Student: How does a nanobody grip a site that mixes greasy side chains with acidic ones and exposed loop backbone? The target is the gliding motility-associated lipoprotein GldH from Odoribacter.

Target: MKRMLNLLGILAGLVLGTGCDHTTVGYLDVRNAGYRPDTVYFKAVLNPEDPEEARRIQFEIPWQTTPIEGVQGTLPISYQIRSIVCKQGQEEAIRQFRMIRKGVIELPWDHTVPRGDYIFNLQISNEGRSLAKDSLITIIIN

Starting nanobody: QVQLVETGGGLVQPGGSLRLSCTASGFISSAKYATWYRQAPGKQRELVAVINKGGRGTNYTDSVRGRFTISRDNTKNMVYLQMNSLKPEDTAVYYCNVESSSSWGQGTQVTVSS

This is the structural model for those sequences.
């Protein structure tokens, strides 16, 4: 135990002159953040007689948006659902909508989110910055 | 060709329960998904419920969500539909299917009537 502490102390002293400037202040620009399209449709009830919907059932294909566009900043950039505005189904939506890479919002094929309009407010963050953007996409479940 | 046999229908009062069963000539355990449909007199056959191969993923039509439960038992080659809180509008012939095959069974009649 003591020998390892002493070795770490010596190495820390040797690197002292370079450690002061290694911290980088990031930037984050979300002024043009958005989705194309910014209104998308996910189904509440699948029809197995429709070939595309049967494939969704068979291969467990989730509903997904496109990636978010118009975000620039120091990597890595994280995306979080801050809130979902809807008339009903808030608890189901919060439990089941997921944020994945590059701002893609995902819903399982077998979701139980009620029919309705779901408006997404995001938090977009990197090292040193966190910015809110509201009403970036509407997912209509029908 | 898959041969489908539905059982468990009957006459029940509103608020009652029934459990439907489906067999498919030995192939239910390998089916990637199974479905229940229903057809009321003078209406088109409509989807009721679907269940995936693993048995955990399900989807239901709006009018039955929260009242009906689809399940499968791969060891017995069975698909089930548990129907609770039955309403007169649930009256129909119920059919199962596997992987949307073109084969249909005779179905099982469910009648909800006071």
């Amino acid at each position: 135990m003591k020998r390892m502490l002493n070795l770490l102390g010596i190495l820390a002293g040797l690197v002292l002159g370079t450690g002061c400037d290694h911290t980088t202040v990031g930037y984050l620009d979300v002024r043009n953040a958005g989705y194309r399209p910014d209104t998308v449709y996910f189904k509440a009830v699948l029809n197995p007689e429709d070939p595309e919907e049967a494939r969704r059932i068979q291969f467990e294909i989730p509903w997904q948006t496109t990636p978010i566009e118009g975000v620039q900043g120091t990597l890595p950039i994280s995306y979080q659902i801050r809130s979902i505005v809807c008339k009903q189904g808030q608890e189901e939506a919060i439990r089941q909508f997921r944020m994945i890479r590059k701002g893609v919002i995902e819903l399982p094929w077998d979701h139980t989110v009620p029919r309705g309009d779901y408006i997404f407010n995001l938090q977009i963050s990197n090292e040193g910055r966190s910015l809110a953007k509201d009403s970036l996409i509407t997912i209509i479940i029908n | 060709q898959v041969q489908l046999v539905e059982t468990g229908g009957g006459l029940v009062q509103p608020g009652g329960s029934l459990r439907l069963s489906c067999t498919a000539s030995g192939f239910i355990s390998s089916a990637k998904y199974a479905t229940w449909y229903r057809q009321a007199p003078g209406k088109q056959r409509e989807l009721v419920a679907v269940i995936n191969k693993g048995g955990r993923g399900t989807n239901y039509t709006d009018s039955v969500r929260g009242r009906f439960t689809i399940s499968r038992d791969n060891t017995k080659n069975m698909v089930y539909l548990q129907m609770n809180s039955l309403k007169p509008e649930d009256t129909a012939v119920y059919y199962c299917n596997v992987e949307s095959s073109s084969s249909w069974g005779q179905g099982t009649q469910v009648t909800v009537s006071s």

Tutor: It has to bury nonpolar surface without stranding polar groups. All structures and binding effects here are computed predictions, not measurements. Numbering runs sequentially along each chain and follows no antibody scheme.

Student: The binder's N52, in CDR2, hydrogen-bonds to target E60 and rests against target W109. Is N52→D expected to enhance or reduce affinity?

Tutor: To reduce it greatly, so N52 stays. The mutant has no reliable modelled pose. Aspartate probably puts a repelling negative charge beside target E60.

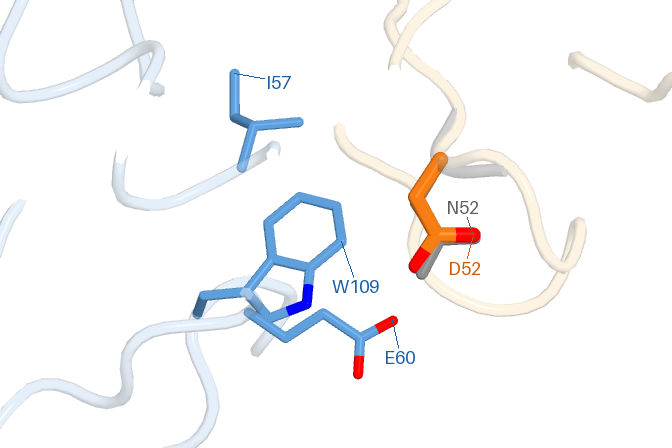
N52→D laid onto the earlier pose near target I57, E60 and W109, with the old side chain gray, the new one orange and target residues blue. The close-ups each come from a single predicted structure, whose polar contacts are dashed; the text goes by what most predictions agree on, which may be fewer bonds.

Student: Binder Y33, in CDR1, touches target I57. Any binding penalty from Y33→F together with N52→S?

Tutor: None; the prediction is a bonus, and both changes carry forward. F33 contacts target P48, A54, I57 and Q58, while S52 keeps asparagine's contacts. Losing the ring's hydroxyl may suit this largely nonpolar patch, but neither change can be credited alone.

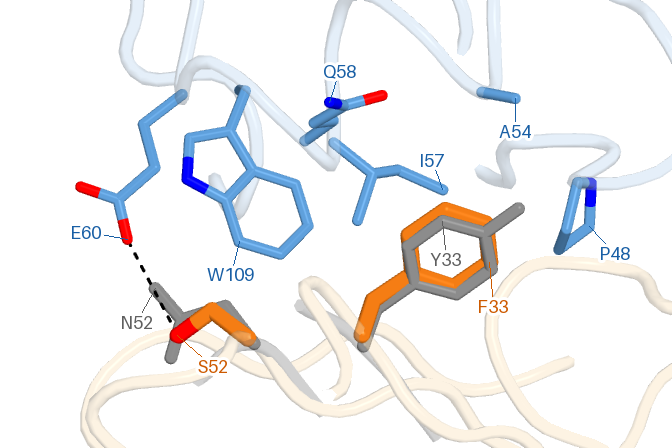
Y33→F and N52→S with target P48, A54, I57, Q58, E60 and W109.

Student: Binder G57, in CDR2, grazes target W109 and D110. Is the G57→Y mutant stronger or weaker than the best design so far?

Tutor: Far weaker in prediction, with no dependable placement, so glycine stays. The loop may lack room for a ring, or need glycine's backbone freedom.

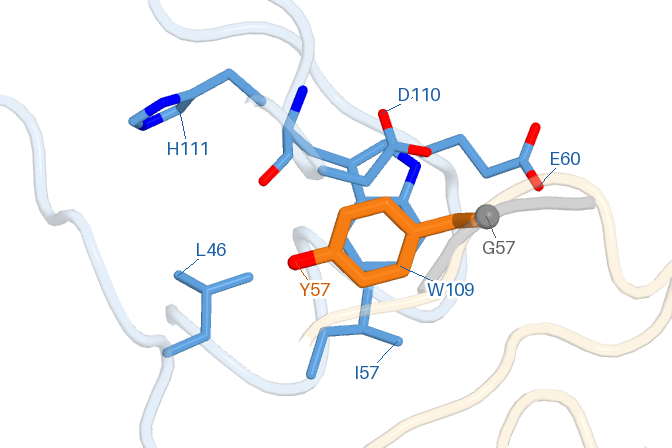
G57→Y laid onto the earlier pose near target W109, D110 and H111.

Student: Also in CDR2, V50 touches target I57, and N59 hydrogen-bonds to the backbone of target A44 and L46. Which way, if any, would V50→W plus N59→E move binding?

Tutor: Sharply downward, as modelled, and both are dropped. No convincing pose emerges. Tryptophan may be too bulky, and glutamate cannot donate asparagine's hydrogen bonds; either could be responsible.

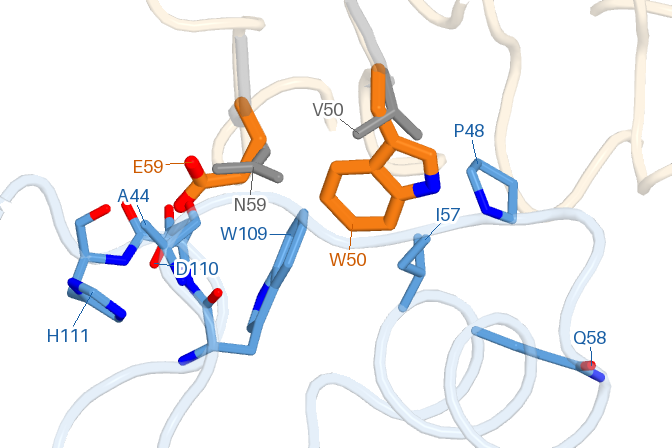
V50→W and N59→E laid onto the earlier pose near target A44, P48, I57 and W109.

Student: Binder T58, in CDR2, only brushes target W109 and D110. Is T58→Y expected to enhance or reduce affinity?

Tutor: To reduce it greatly, so T58 remains. Without a trustworthy pose, I can only suggest that the ring crowds the target or disturbs the binder's loop.

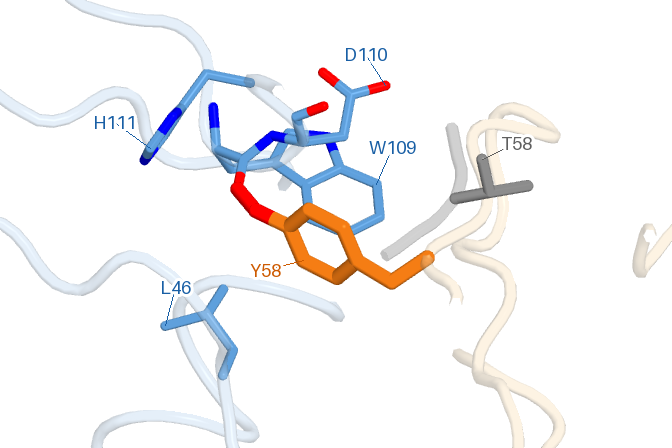
T58→Y with target L46, W109, D110 and H111.

Student: Binder K32, in CDR1, lies against target Q58. Any penalty from K32→A?

Tutor: Essentially none is predicted, and no bonus either, so the change is not kept. Alanine still touches target Q58, suggesting that lysine's length and charge add little.

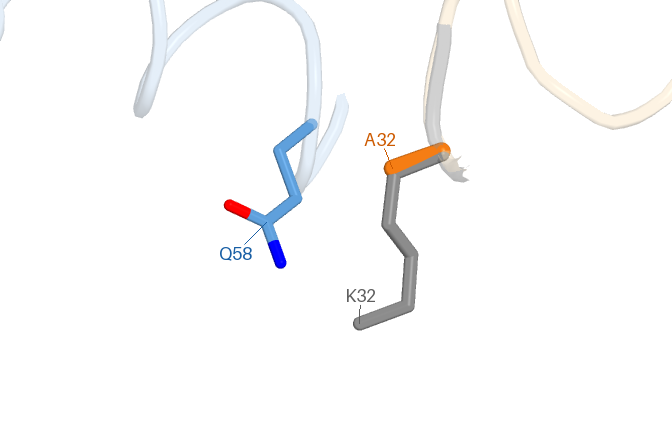
K32→A beside target Q58.

Student: What about N59→E alone, replacing the binder's link to the backbone of target A44 and L46? Stronger or weaker?

Tutor: A much weaker predicted binder, so N59 stays. E59 touches target V45 but loses those backbone bonds. Binder K32 also leaves target Q58, and binder S52 loses its bond to target E60. Backbone carbonyls probably need a donor here, which glutamate lacks.

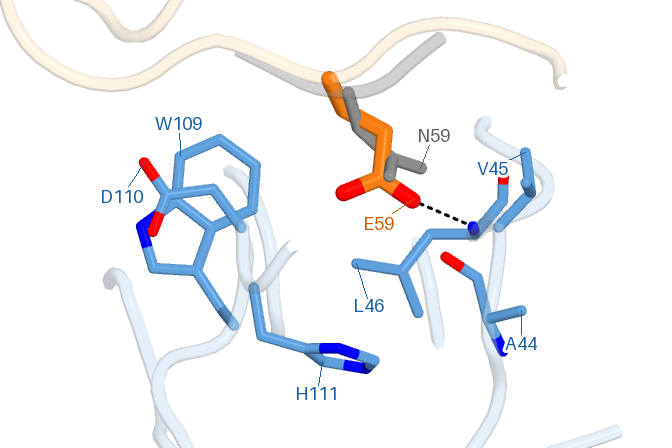
N59→E with target A44, V45, L46 and W109.

Student: Back at the binder lysine that touches target Q58, in what direction, if any, would K32→N move binding?

Tutor: Upward, by prediction, making this the best design so far. N32 hardly reaches target Q58, but the backbone of binder A31 now hydrogen-bonds to that residue, while binder S52 loses its bond to target E60. Since alanine gives no gain, asparagine may help by reshaping CDR1 rather than simply removing charge.

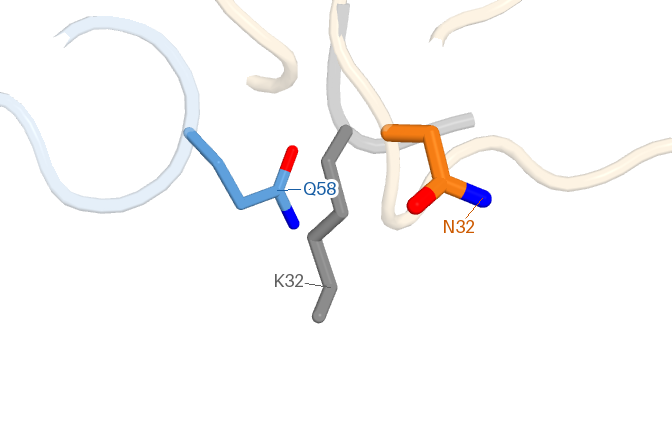
K32→N beside target Q58.

Student: Binder V50 sits against target I57. Is V50→I expected to enhance or reduce affinity?

Tutor: To enhance it, and the change carries forward. I50 reaches target L46, P48 and W109 as well as I57. One extra carbon probably fills this hydrophobic hollow more completely.

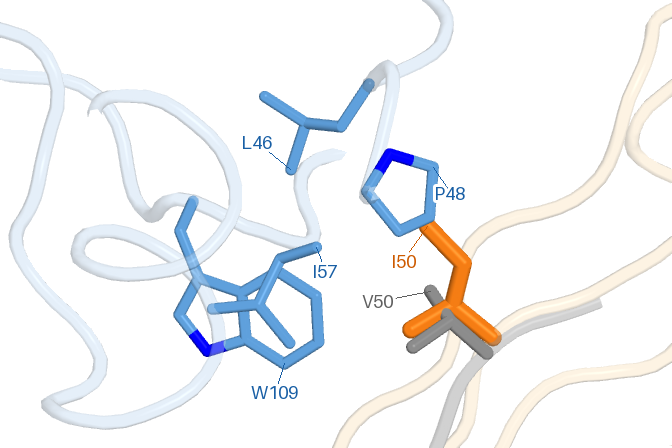
V50→I among target L46, P48, I57 and W109.

Student: Any penalty from T58→S, where the binder's threonine skims target W109 and D110?

Tutor: Yes, a predicted penalty, so threonine stays. Yet the S58 backbone gains a hydrogen bond to target D110, and binder S100 gains one to the backbone of target P48. These contacts don't explain the loss. With tyrosine also disfavored, threonine's compact, branched shape may support the loop.

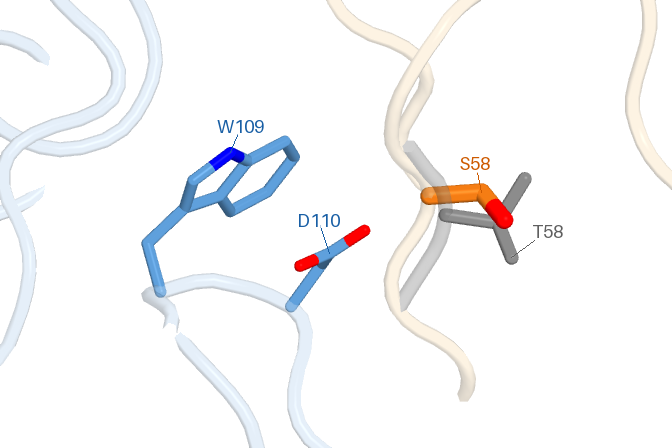
T58→S with target W109 and D110.

Student: In the best design so far, CDR3's S100 makes only glancing contact with target P48 and A54. Is the S100→N mutant stronger or weaker?

Tutor: Neither; its computed binding is about equal, and serine stays. N100 hydrogen-bonds to the backbone of target P48 and leans on target P48 and E49. The new bond may merely repay the cost of shedding water.

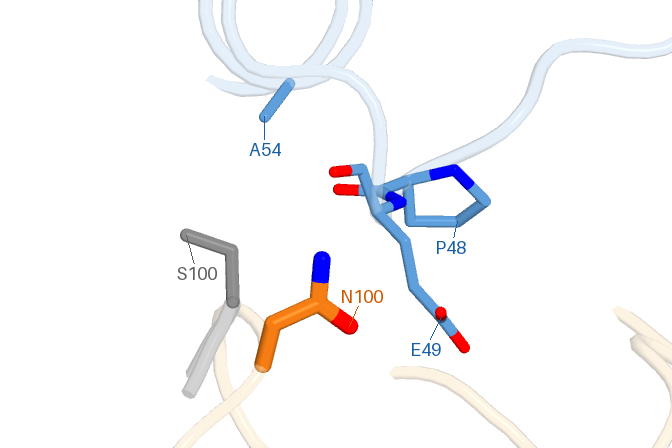
S100→N with target P48, E49 and A54.

Student: Binder I50 nestles among target L46, P48, I57 and W109. Which way, if any, would I50→R move binding?

Tutor: Steeply downward in the prediction, so isoleucine remains. No reliable pose is found, plausibly because a long, charged side chain is costly to bury among nonpolar ones.

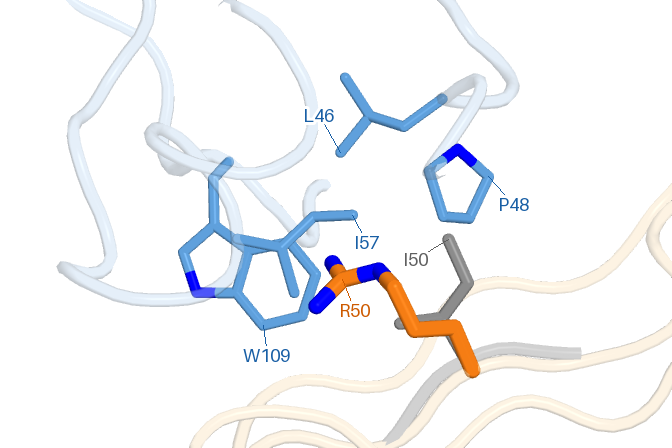
I50→R laid onto the earlier pose among target L46, P48, I57 and W109.

Student: Take I50→F in that same hollow, plus T58→Y at the light contact with target W109 and D110. Is the pair expected to enhance or reduce affinity?

Tutor: To reduce it greatly, and neither is kept. The binder's placement is uncertain. T58→Y is already damaging alone, so we can't tell whether phenylalanine fits.

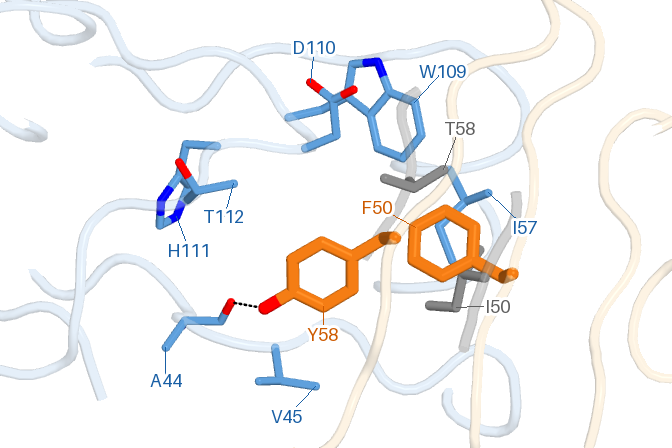
I50→F and T58→Y with target I57, W109, D110 and H111.

Student: Any penalty from N59→L, at the binder asparagine bonded to the backbone of target A44 and L46?

Tutor: Yes, a large predicted one, so N59 stays. Leucine touches target V45, L46 and W109 but makes no such bonds. The backbones of binder A31 and F33 also lose their bonds to target Q58, and binder I50 leaves target L46. Leucine is similar in size to asparagine, so this, like glutamate, points to the amide as what matters.

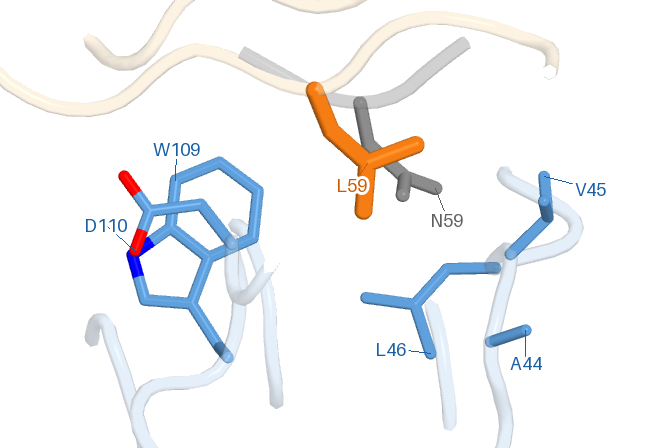
N59→L with target A44, V45, L46 and W109.

Student: And G57→R, where the binder's glycine scarcely meets target W109 and D110? Stronger or weaker?

Tutor: Far weaker, as computed, with no credible pose, so glycine stays. Despite the acidic target residues nearby, arginine fares like tyrosine, suggesting a limit of space or backbone shape.

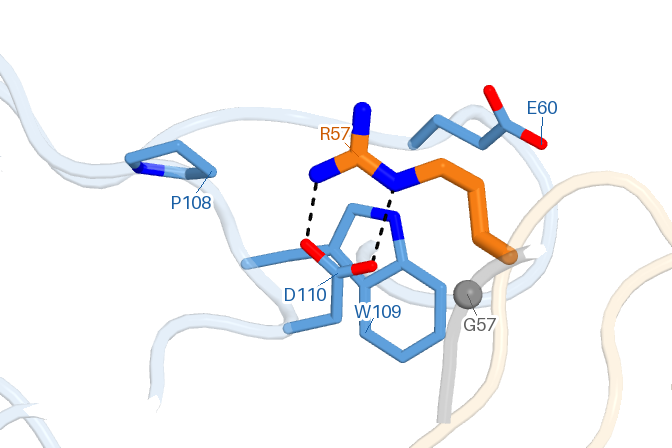
G57→R with target E60, P108, W109 and D110.

Student: Which design comes out best overall?

Tutor: The one carrying K32→N, Y33→F, V50→I and N52→S. It is predicted to bind far better than the start, with a confidently modelled interface.

Final nanobody: QVQLVETGGGLVQPGGSLRLSCTASGFISSANFATWYRQAPGKQRELVAIISKGGRGTNYTDSVRGRFTISRDNTKNMVYLQMNSLKPEDTAVYYCNVESSSSWGQGTQVTVSS

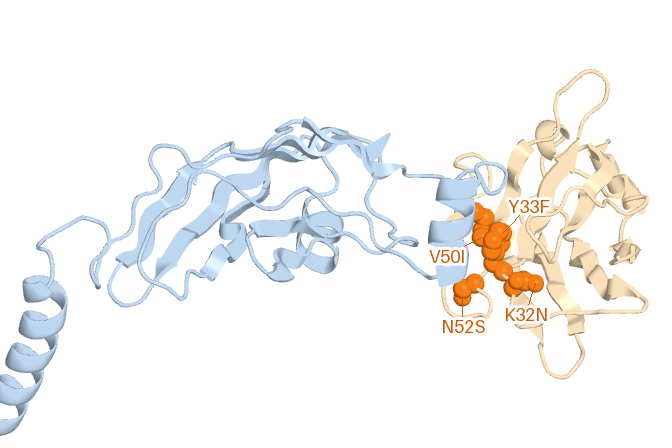
The whole final complex, with the target pale blue, the binder pale orange and side chains that differ from the start as orange spheres.

Student: So what does this target want from a binder?

Tutor: The predictions favor a closely fitted nonpolar center. Binder I50 meets target L46, P48, I57 and W109. Binder F33, favored jointly with the small S52, covers target P48, A54, I57 and Q58, and binder T35 and L47 also rest on target P48.

Around that center, they favor hydrogen bonds involving backbone, especially from the amide of binder N59 to target A44 and L46. With asparagine at binder position 32, the backbones of A31 and F33 hold target Q58. Binder K53 bonds to that residue's backbone, and framework D62 forms a salt bridge with target R115, though no mutant tests either.

On the binder, they favor keeping G57 and T58, however slight their contacts, and avoiding acids at 52 and 59, leucine at 59, arginine at 50, and bulky side chains at 57 and 58.